# Designing a minibinder against a Peptoniphilus iron-dependent repressor protein

The target is an iron-dependent repressor DNA-binding domain protein from Peptoniphilus, possibly represented here by only part of its sequence. The site lies in the second half of the chain, where strands and loops present hydrophobic side chains among charged ones.

Target sequence: MYKLNLTKVQIEHLLFIKNKKENVTITQTARRFECSKVNSKKILDRMIVVGVLYKEENNYKLTDIGKDLADFYDKSLEKNKYLFEKLLNVGEETAEKVSIDLMTKENTELEESIDRKFNILKRINDFEGPIAGTDLSEILPQGRYKLDFIIKKADEEINNSFIEDSMAIKGFETVAYLNICKESYIELFAKTINKSQGGYLKKGIATKLFFYEKGQEIEIDSKNKTFIIPLSIIDYWSKLDELILISSLHFTIKAQVGINTHSNVTNFIFVVNLCSV

Starting binder: SDAEREAIRQRIAWLRYLRRALKQALRDRDDDDDDDDDDFRDSKRNLRFVIRRTERAIDRLEALLQ

The structures are computed, and every effect on binding is a prediction rather than a measurement.

The 66-residue binder meets the target with two helices joined by an acidic loop. Each mutant is made from the reference, the best design so far, and compared with it. Substitutions always refer to binder residues.

## Q24→E + D39→N

What happens with Q24→E in helix 1 and D39→N in helix 2?

Predicted affinity rises. The binder's Q24 only grazes target D165, whereas E24 forms a salt bridge with target K152. N39 trades the aspartate's salt bridge to target K146 for a hydrogen bond. Helix 1 also shifts its contacts from target I158, N160 and I163 toward N267 and I269. The new charge pair may help, though neither substitution is tested alone. This mutant becomes the reference.

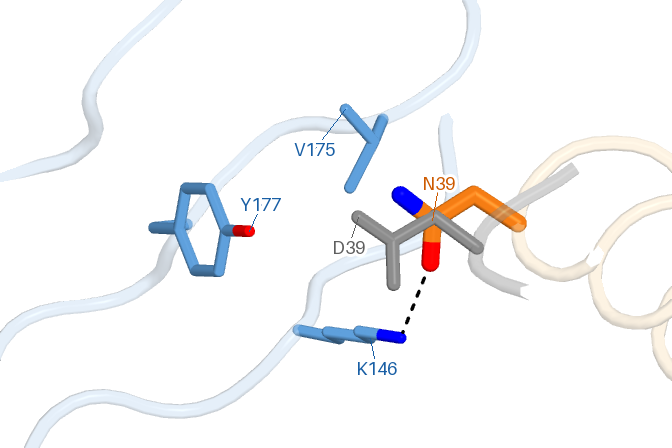
D39→N near target K146, V175 and Y177, with the old side chain gray, the new one orange and target residues blue. Only one of the repeated predictions is pictured each time, with dashes for its possible hydrogen bonds; only those that persist from model to model count as bonds in the text.

## R11→E + L15→M

How does helix 1 take R11→E + L15→M?

The mutant is expected to be a much weaker binder. R11 hydrogen-bonds to target S238 and the backbone of K239. Glutamate cannot donate such bonds and lands near target D241, another negative charge. The pose shifts, and M15 meets target L88, whereas L15 brushes L240. The reference stays.

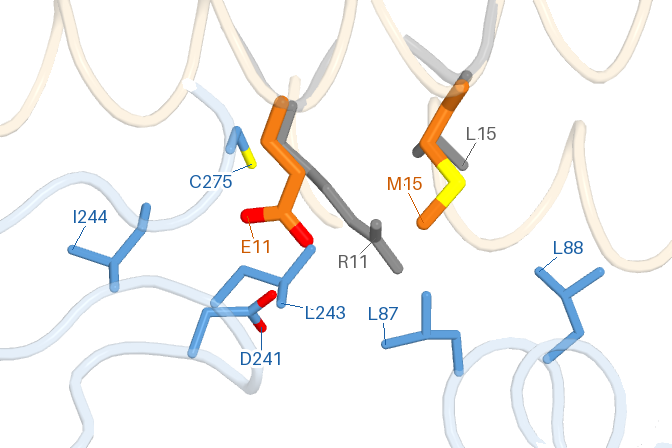
R11→E + L15→M near target L88, D241 and C275, with the old binder laid onto the new pose.

## R11→Y + D28→L + R29→Q + L47→D

What comes of R11→Y + D28→L + R29→Q + L47→D?

The calculation strongly disfavors the set and finds no reliable placement for the binder. Both arginines donate hydrogen bonds to target backbone in the reference, R11 at K239 and R29 at F149. Losing them may matter, as may a charge replacing L47 near target I150. D28 has no steady contact to lose.

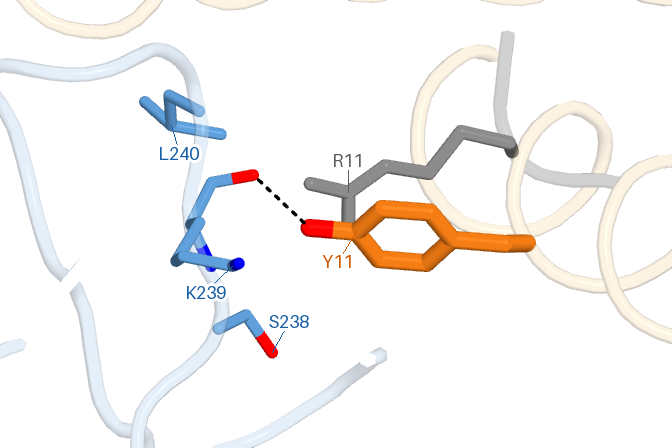
R11→Y beside target S238, K239 and L240.

## R11→L + R29→K

Can the binder accommodate R11→L + R29→K?

It comes out far behind in the prediction, again without a dependable pose. Leucine has no side-chain donor for target S238 or K239. Lysine keeps the charge at position 29 but lacks arginine's broad hydrogen-bonding group. Either loss could be responsible.

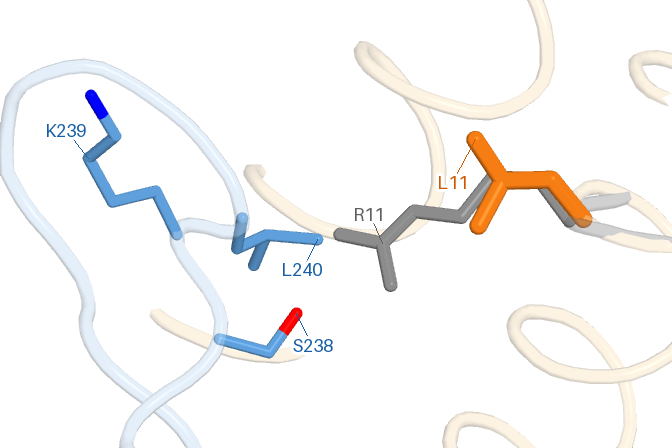
R11→L near target S238, K239 and L240, with the mutant laid onto the earlier design's pose.

## R20→K + R29→H

What do R20→K + R29→H do to helix 1?

Predicted affinity falls. R20 has no steady partner in the reference, and K20 merely skims target N159 and N160. The shorter H29 loses the bond to the target's F149 backbone and only brushes T174, making it the likelier cause.

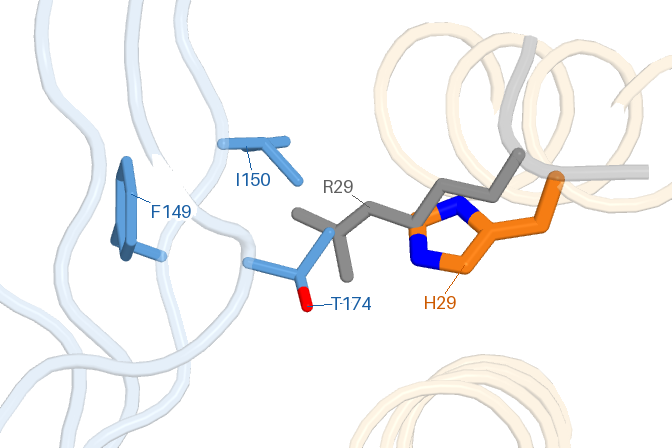
R29→H near target F149, I150 and T174.

## N39→M + F40→W

How does helix 2 respond to N39→M + F40→W?

The pair is predicted to be deleterious. M39 rests against target V175 but gives up the hydrogen bond to K146, while W40 contacts target T174 just as phenylalanine does. Binder Y17 also loses its bond to target N267. The added bulk apparently does not repay these polar losses.

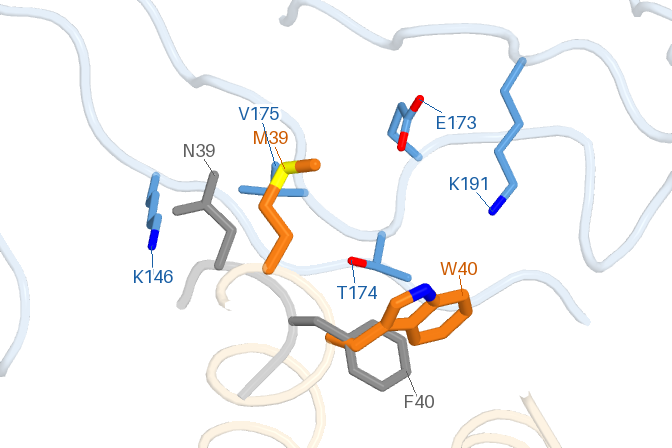
N39→M + F40→W near target K146, T174 and V175.

## E24→S + D42→P + V50→A + R53→Y

Where does E24→S + D42→P + V50→A + R53→Y leave the design?

It lands far behind in the prediction, with no trustworthy pose. The set removes E24's salt bridge to target K152 and R53's to D241 and E242. Alanine offers less than valine to target I244 and V271, and proline may distort helix 2. The blame cannot be apportioned.

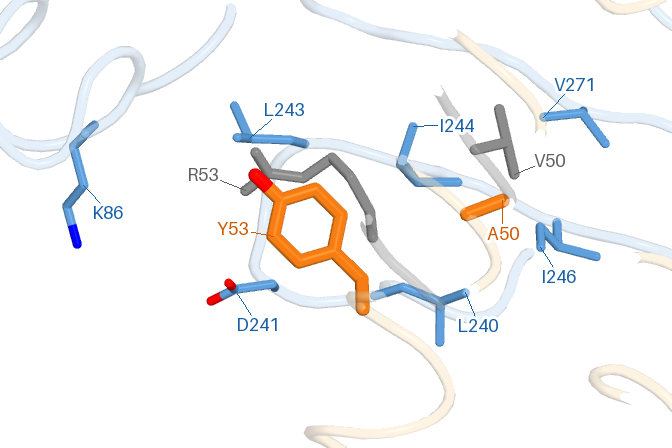
R53→Y + V50→A near target D241, L243, I244 and V271.

## S43→D + R53→K

What is the effect of S43→D + R53→K in helix 2?

The mutant is strongly disfavored by the calculation, which cannot place it with confidence. Aspartate puts a negative charge where serine lies close to target D148. Lysine preserves the charge of R53 but may not reproduce its fit along target L243 and I244 while pairing with D241 and E242.

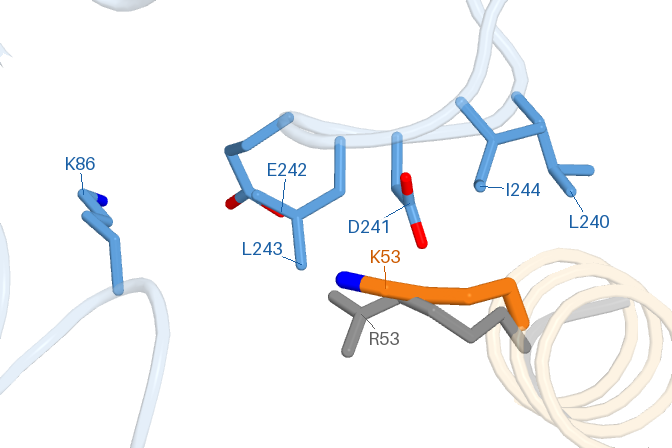
R53→K near target D241, E242, L243 and I244, with the mutant laid onto the earlier design's pose.

## F40→L + F49→W

How does helix 2 fare with F40→L + F49→W?

This mutant is expected to be a stronger binder. W49 keeps the phenylalanine's contacts with target I244, N273 and C275 and also reaches L243. L40 makes lighter contact with target T174 than F40 does. The larger ring covering a mostly hydrophobic patch is the more plausible source of the gain. Both substitutions enter the reference.

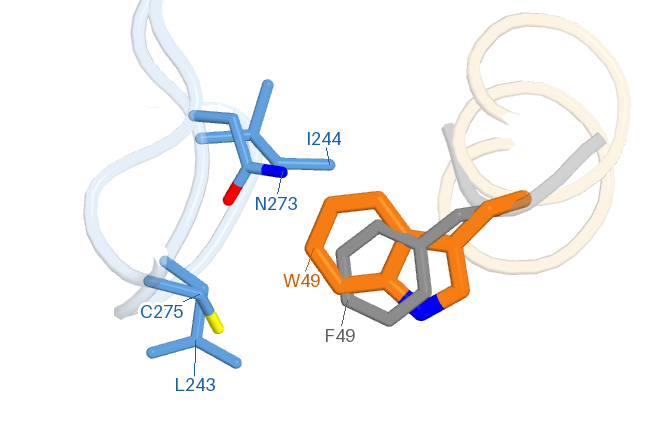
F49→W against target L243, I244, N273 and C275.

## L22→P + D28→S + D32→Q + S43→N

What follows from L22→P + D28→S + D32→Q + S43→N?

Predicted affinity falls sharply, and no credible pose emerges. Proline removes the leucine lying against target I150 and probably disrupts helix 1. In the loop, glutamine cannot keep D32's salt bridge to target K170. D28 and S43 make only glancing contacts in the reference, so their part is unclear.

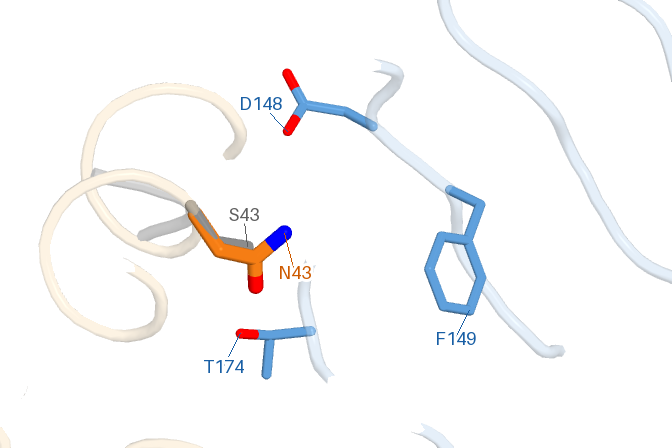
S43→N near target D148, F149 and T174.

## A25→L + D32→W

What does the calculation make of A25→L + D32→W?

It disfavors them strongly. A25 sits snugly against target I150, whereas leucine only skims that residue and its surroundings. W32 exchanges the salt bridge with target K170 for contact with T174. Further along helix 1, W14 loses target I246 and Y17 loses K152, suggesting that bulk at position 25 unseats the helix.

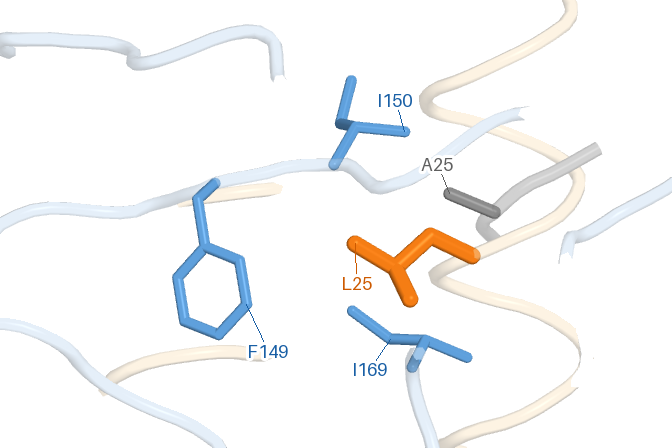
A25→L near target F149, I150 and I169.

## Y17→F + R29→Q

How does Y17→F + R29→Q compare with the reference?

It comes out behind in the prediction. F17 still leans on target K152 but lacks the hydroxyl that bonds to N267. Q29 holds no steady contact, losing both the target's F149 backbone and T174. The decline echoes the earlier replacements of R29, although the two losses are not separated here.

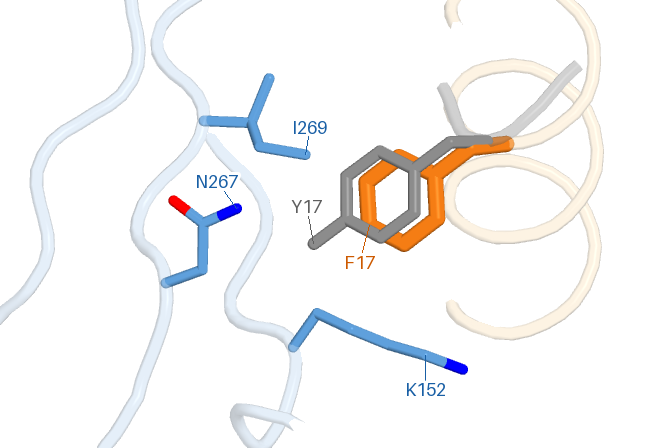
Y17→F near target K152, N267 and I269.

## E24→L + S43→E

What changes with E24→L + S43→E?

The mutant is expected to be a far weaker binder. L24 meets target I163 in place of the salt bridge to K152, and binder W14 and Y17 move toward target I158. E43 hydrogen-bonds to target T174, but binder R29 loses its bond to the F149 backbone. The new contacts seem to come at the expense of more useful ones.

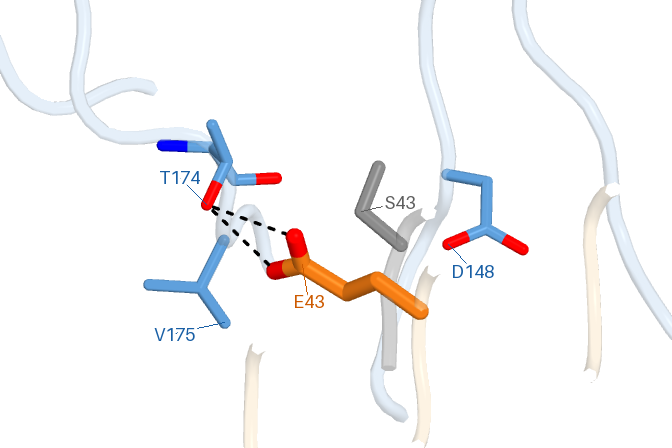
S43→E near target D148, T174 and V175.

## N46→R + R53→G

What results from N46→R + R53→G in helix 2?

The pair is predicted to be strongly deleterious. R46 replaces a hydrogen bond to target D148 with a salt bridge, but also approaches the positive K146. Glycine gives up R53's salt bridges to target D241 and E242 and most of its hydrophobic contact, and it may loosen the helix too.

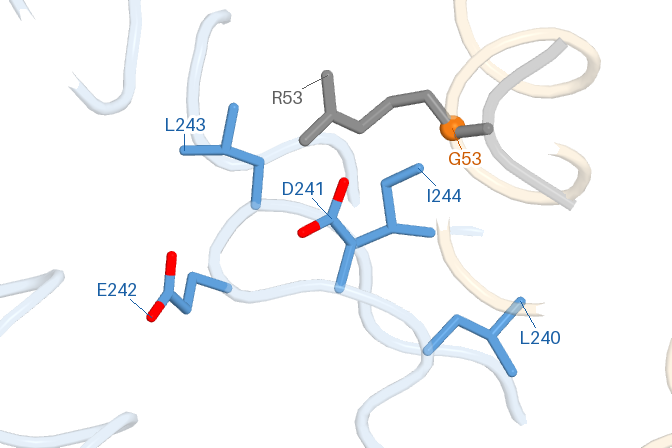
R53→G near target D241, E242, L243 and I244.

## Y17→W + A25→G + D32→R + R56→A

How does the design take Y17→W + A25→G + D32→R + R56→A?

It comes out ahead in the prediction. W17 lies against target I269, giving up tyrosine's contacts with K152 and N267, so that hydrogen bond appears dispensable. R32 drops the salt bridge to target K170 but bonds to the F172 backbone and rests on T174, despite the nearby positive K191.

G25 only brushes target I150, and position 56 has no steady contact before or after. Binder R11 now bonds to the target's L240 backbone instead of S238. No substitution can be credited alone, and all four pass into the reference.

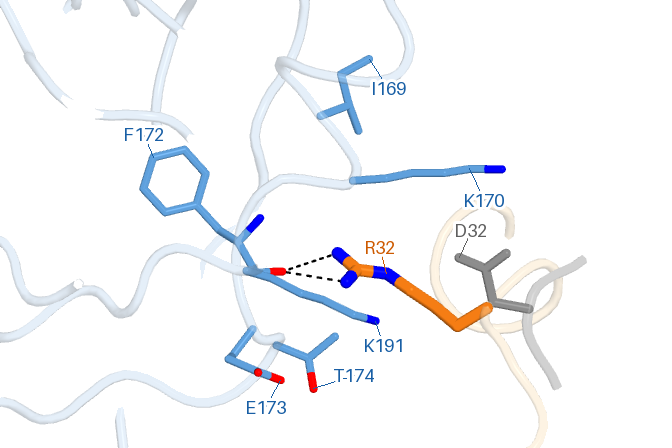
D32→R near target K170, F172, T174 and K191.

## L15→T + L18→K + R29→T + D42→E

What is the outcome of L15→T + L18→K + R29→T + D42→E?

Predicted affinity falls steeply. T15 and E42 keep their predecessors' contacts with target L240 and K146, respectively. K18 gains a hydrogen bond to target S248 but brings a charge beside the hydrophobic I246, while T29 loses F149 and T174. Binder W17 and L22 also leave their partners, suggesting a poorly seated helix 1.

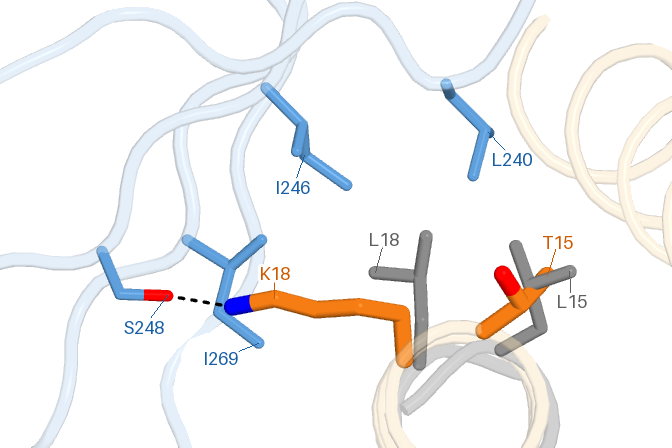
L18→K + L15→T near target L240, I246, S248 and I269.

## R29→N + N39→V + W49→L + R53→E

How does R29→N + N39→V + W49→L + R53→E fare?

The calculation disfavors it heavily. N29 has no steady partner, and V39 touches target T174 and V175 but cannot hydrogen-bond to K146. L49 vacates most of the patch that tryptophan covers. E53 places a negative charge beside target D241, probably turning attraction into repulsion. The reference is unchanged.

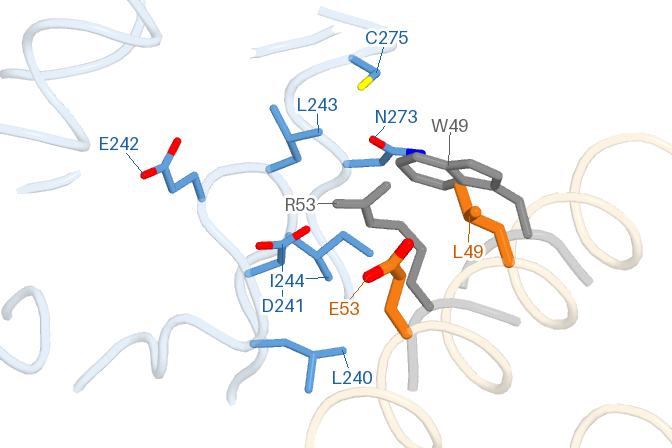
R53→E + W49→L near target D241, L243, I244 and N273.

## The resulting design

The best design carries Y17→W + Q24→E + A25→G + D32→R + D39→N + F40→L + F49→W + R56→A. Its modelled interface is confident, and it is expected to be a much stronger binder than the starting design.

Final binder: SDAEREAIRQRIAWLRWLRRALKEGLRDRDDRDDDDDDNLRDSKRNLRWVIRRTEAAIDRLEALLQ

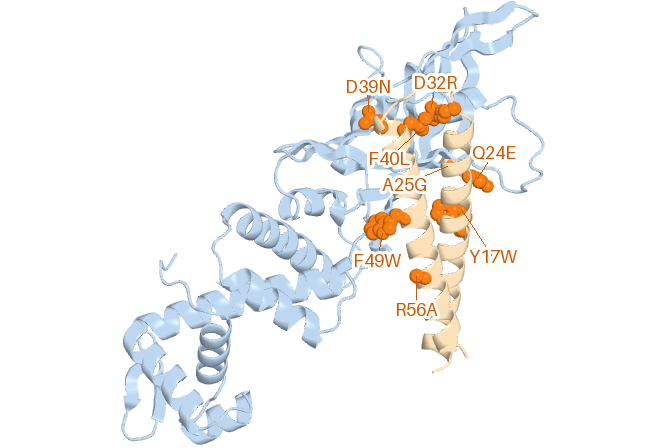
The final complex, with the target pale blue, the binder pale orange and side chains that differ from the start shown as orange spheres.

## What this target wants

Because substitutions come in groups, preferences at single positions are inferences. The predictions favor keeping arginine at binder positions 11, 29 and 53. R11 and R29 bond to target backbone at K239–L240 and F149, while R53 pairs with D241 and E242 and lies along L243 and I244. Every mutant replacing one of them falls behind, even with lysine.

The favored hydrophobic contacts place binder W14 and L18 on target I246, W17 on I269, L22 on I150, W49 over L243, I244 and C275, and V50 on I244 and V271. Around these, the calculation favors acidic E24 and D42 facing target K152 and K146, polar N39 and N46 bonding to K146 and D148, and small residues at binder positions 25 and 43. Loop residue R32 adds a backbone bond at target F172.

The predictions argue against negative charge near target D148 or D241, lysine beside I246, extra bulk at binder position 25 and proline in either helix.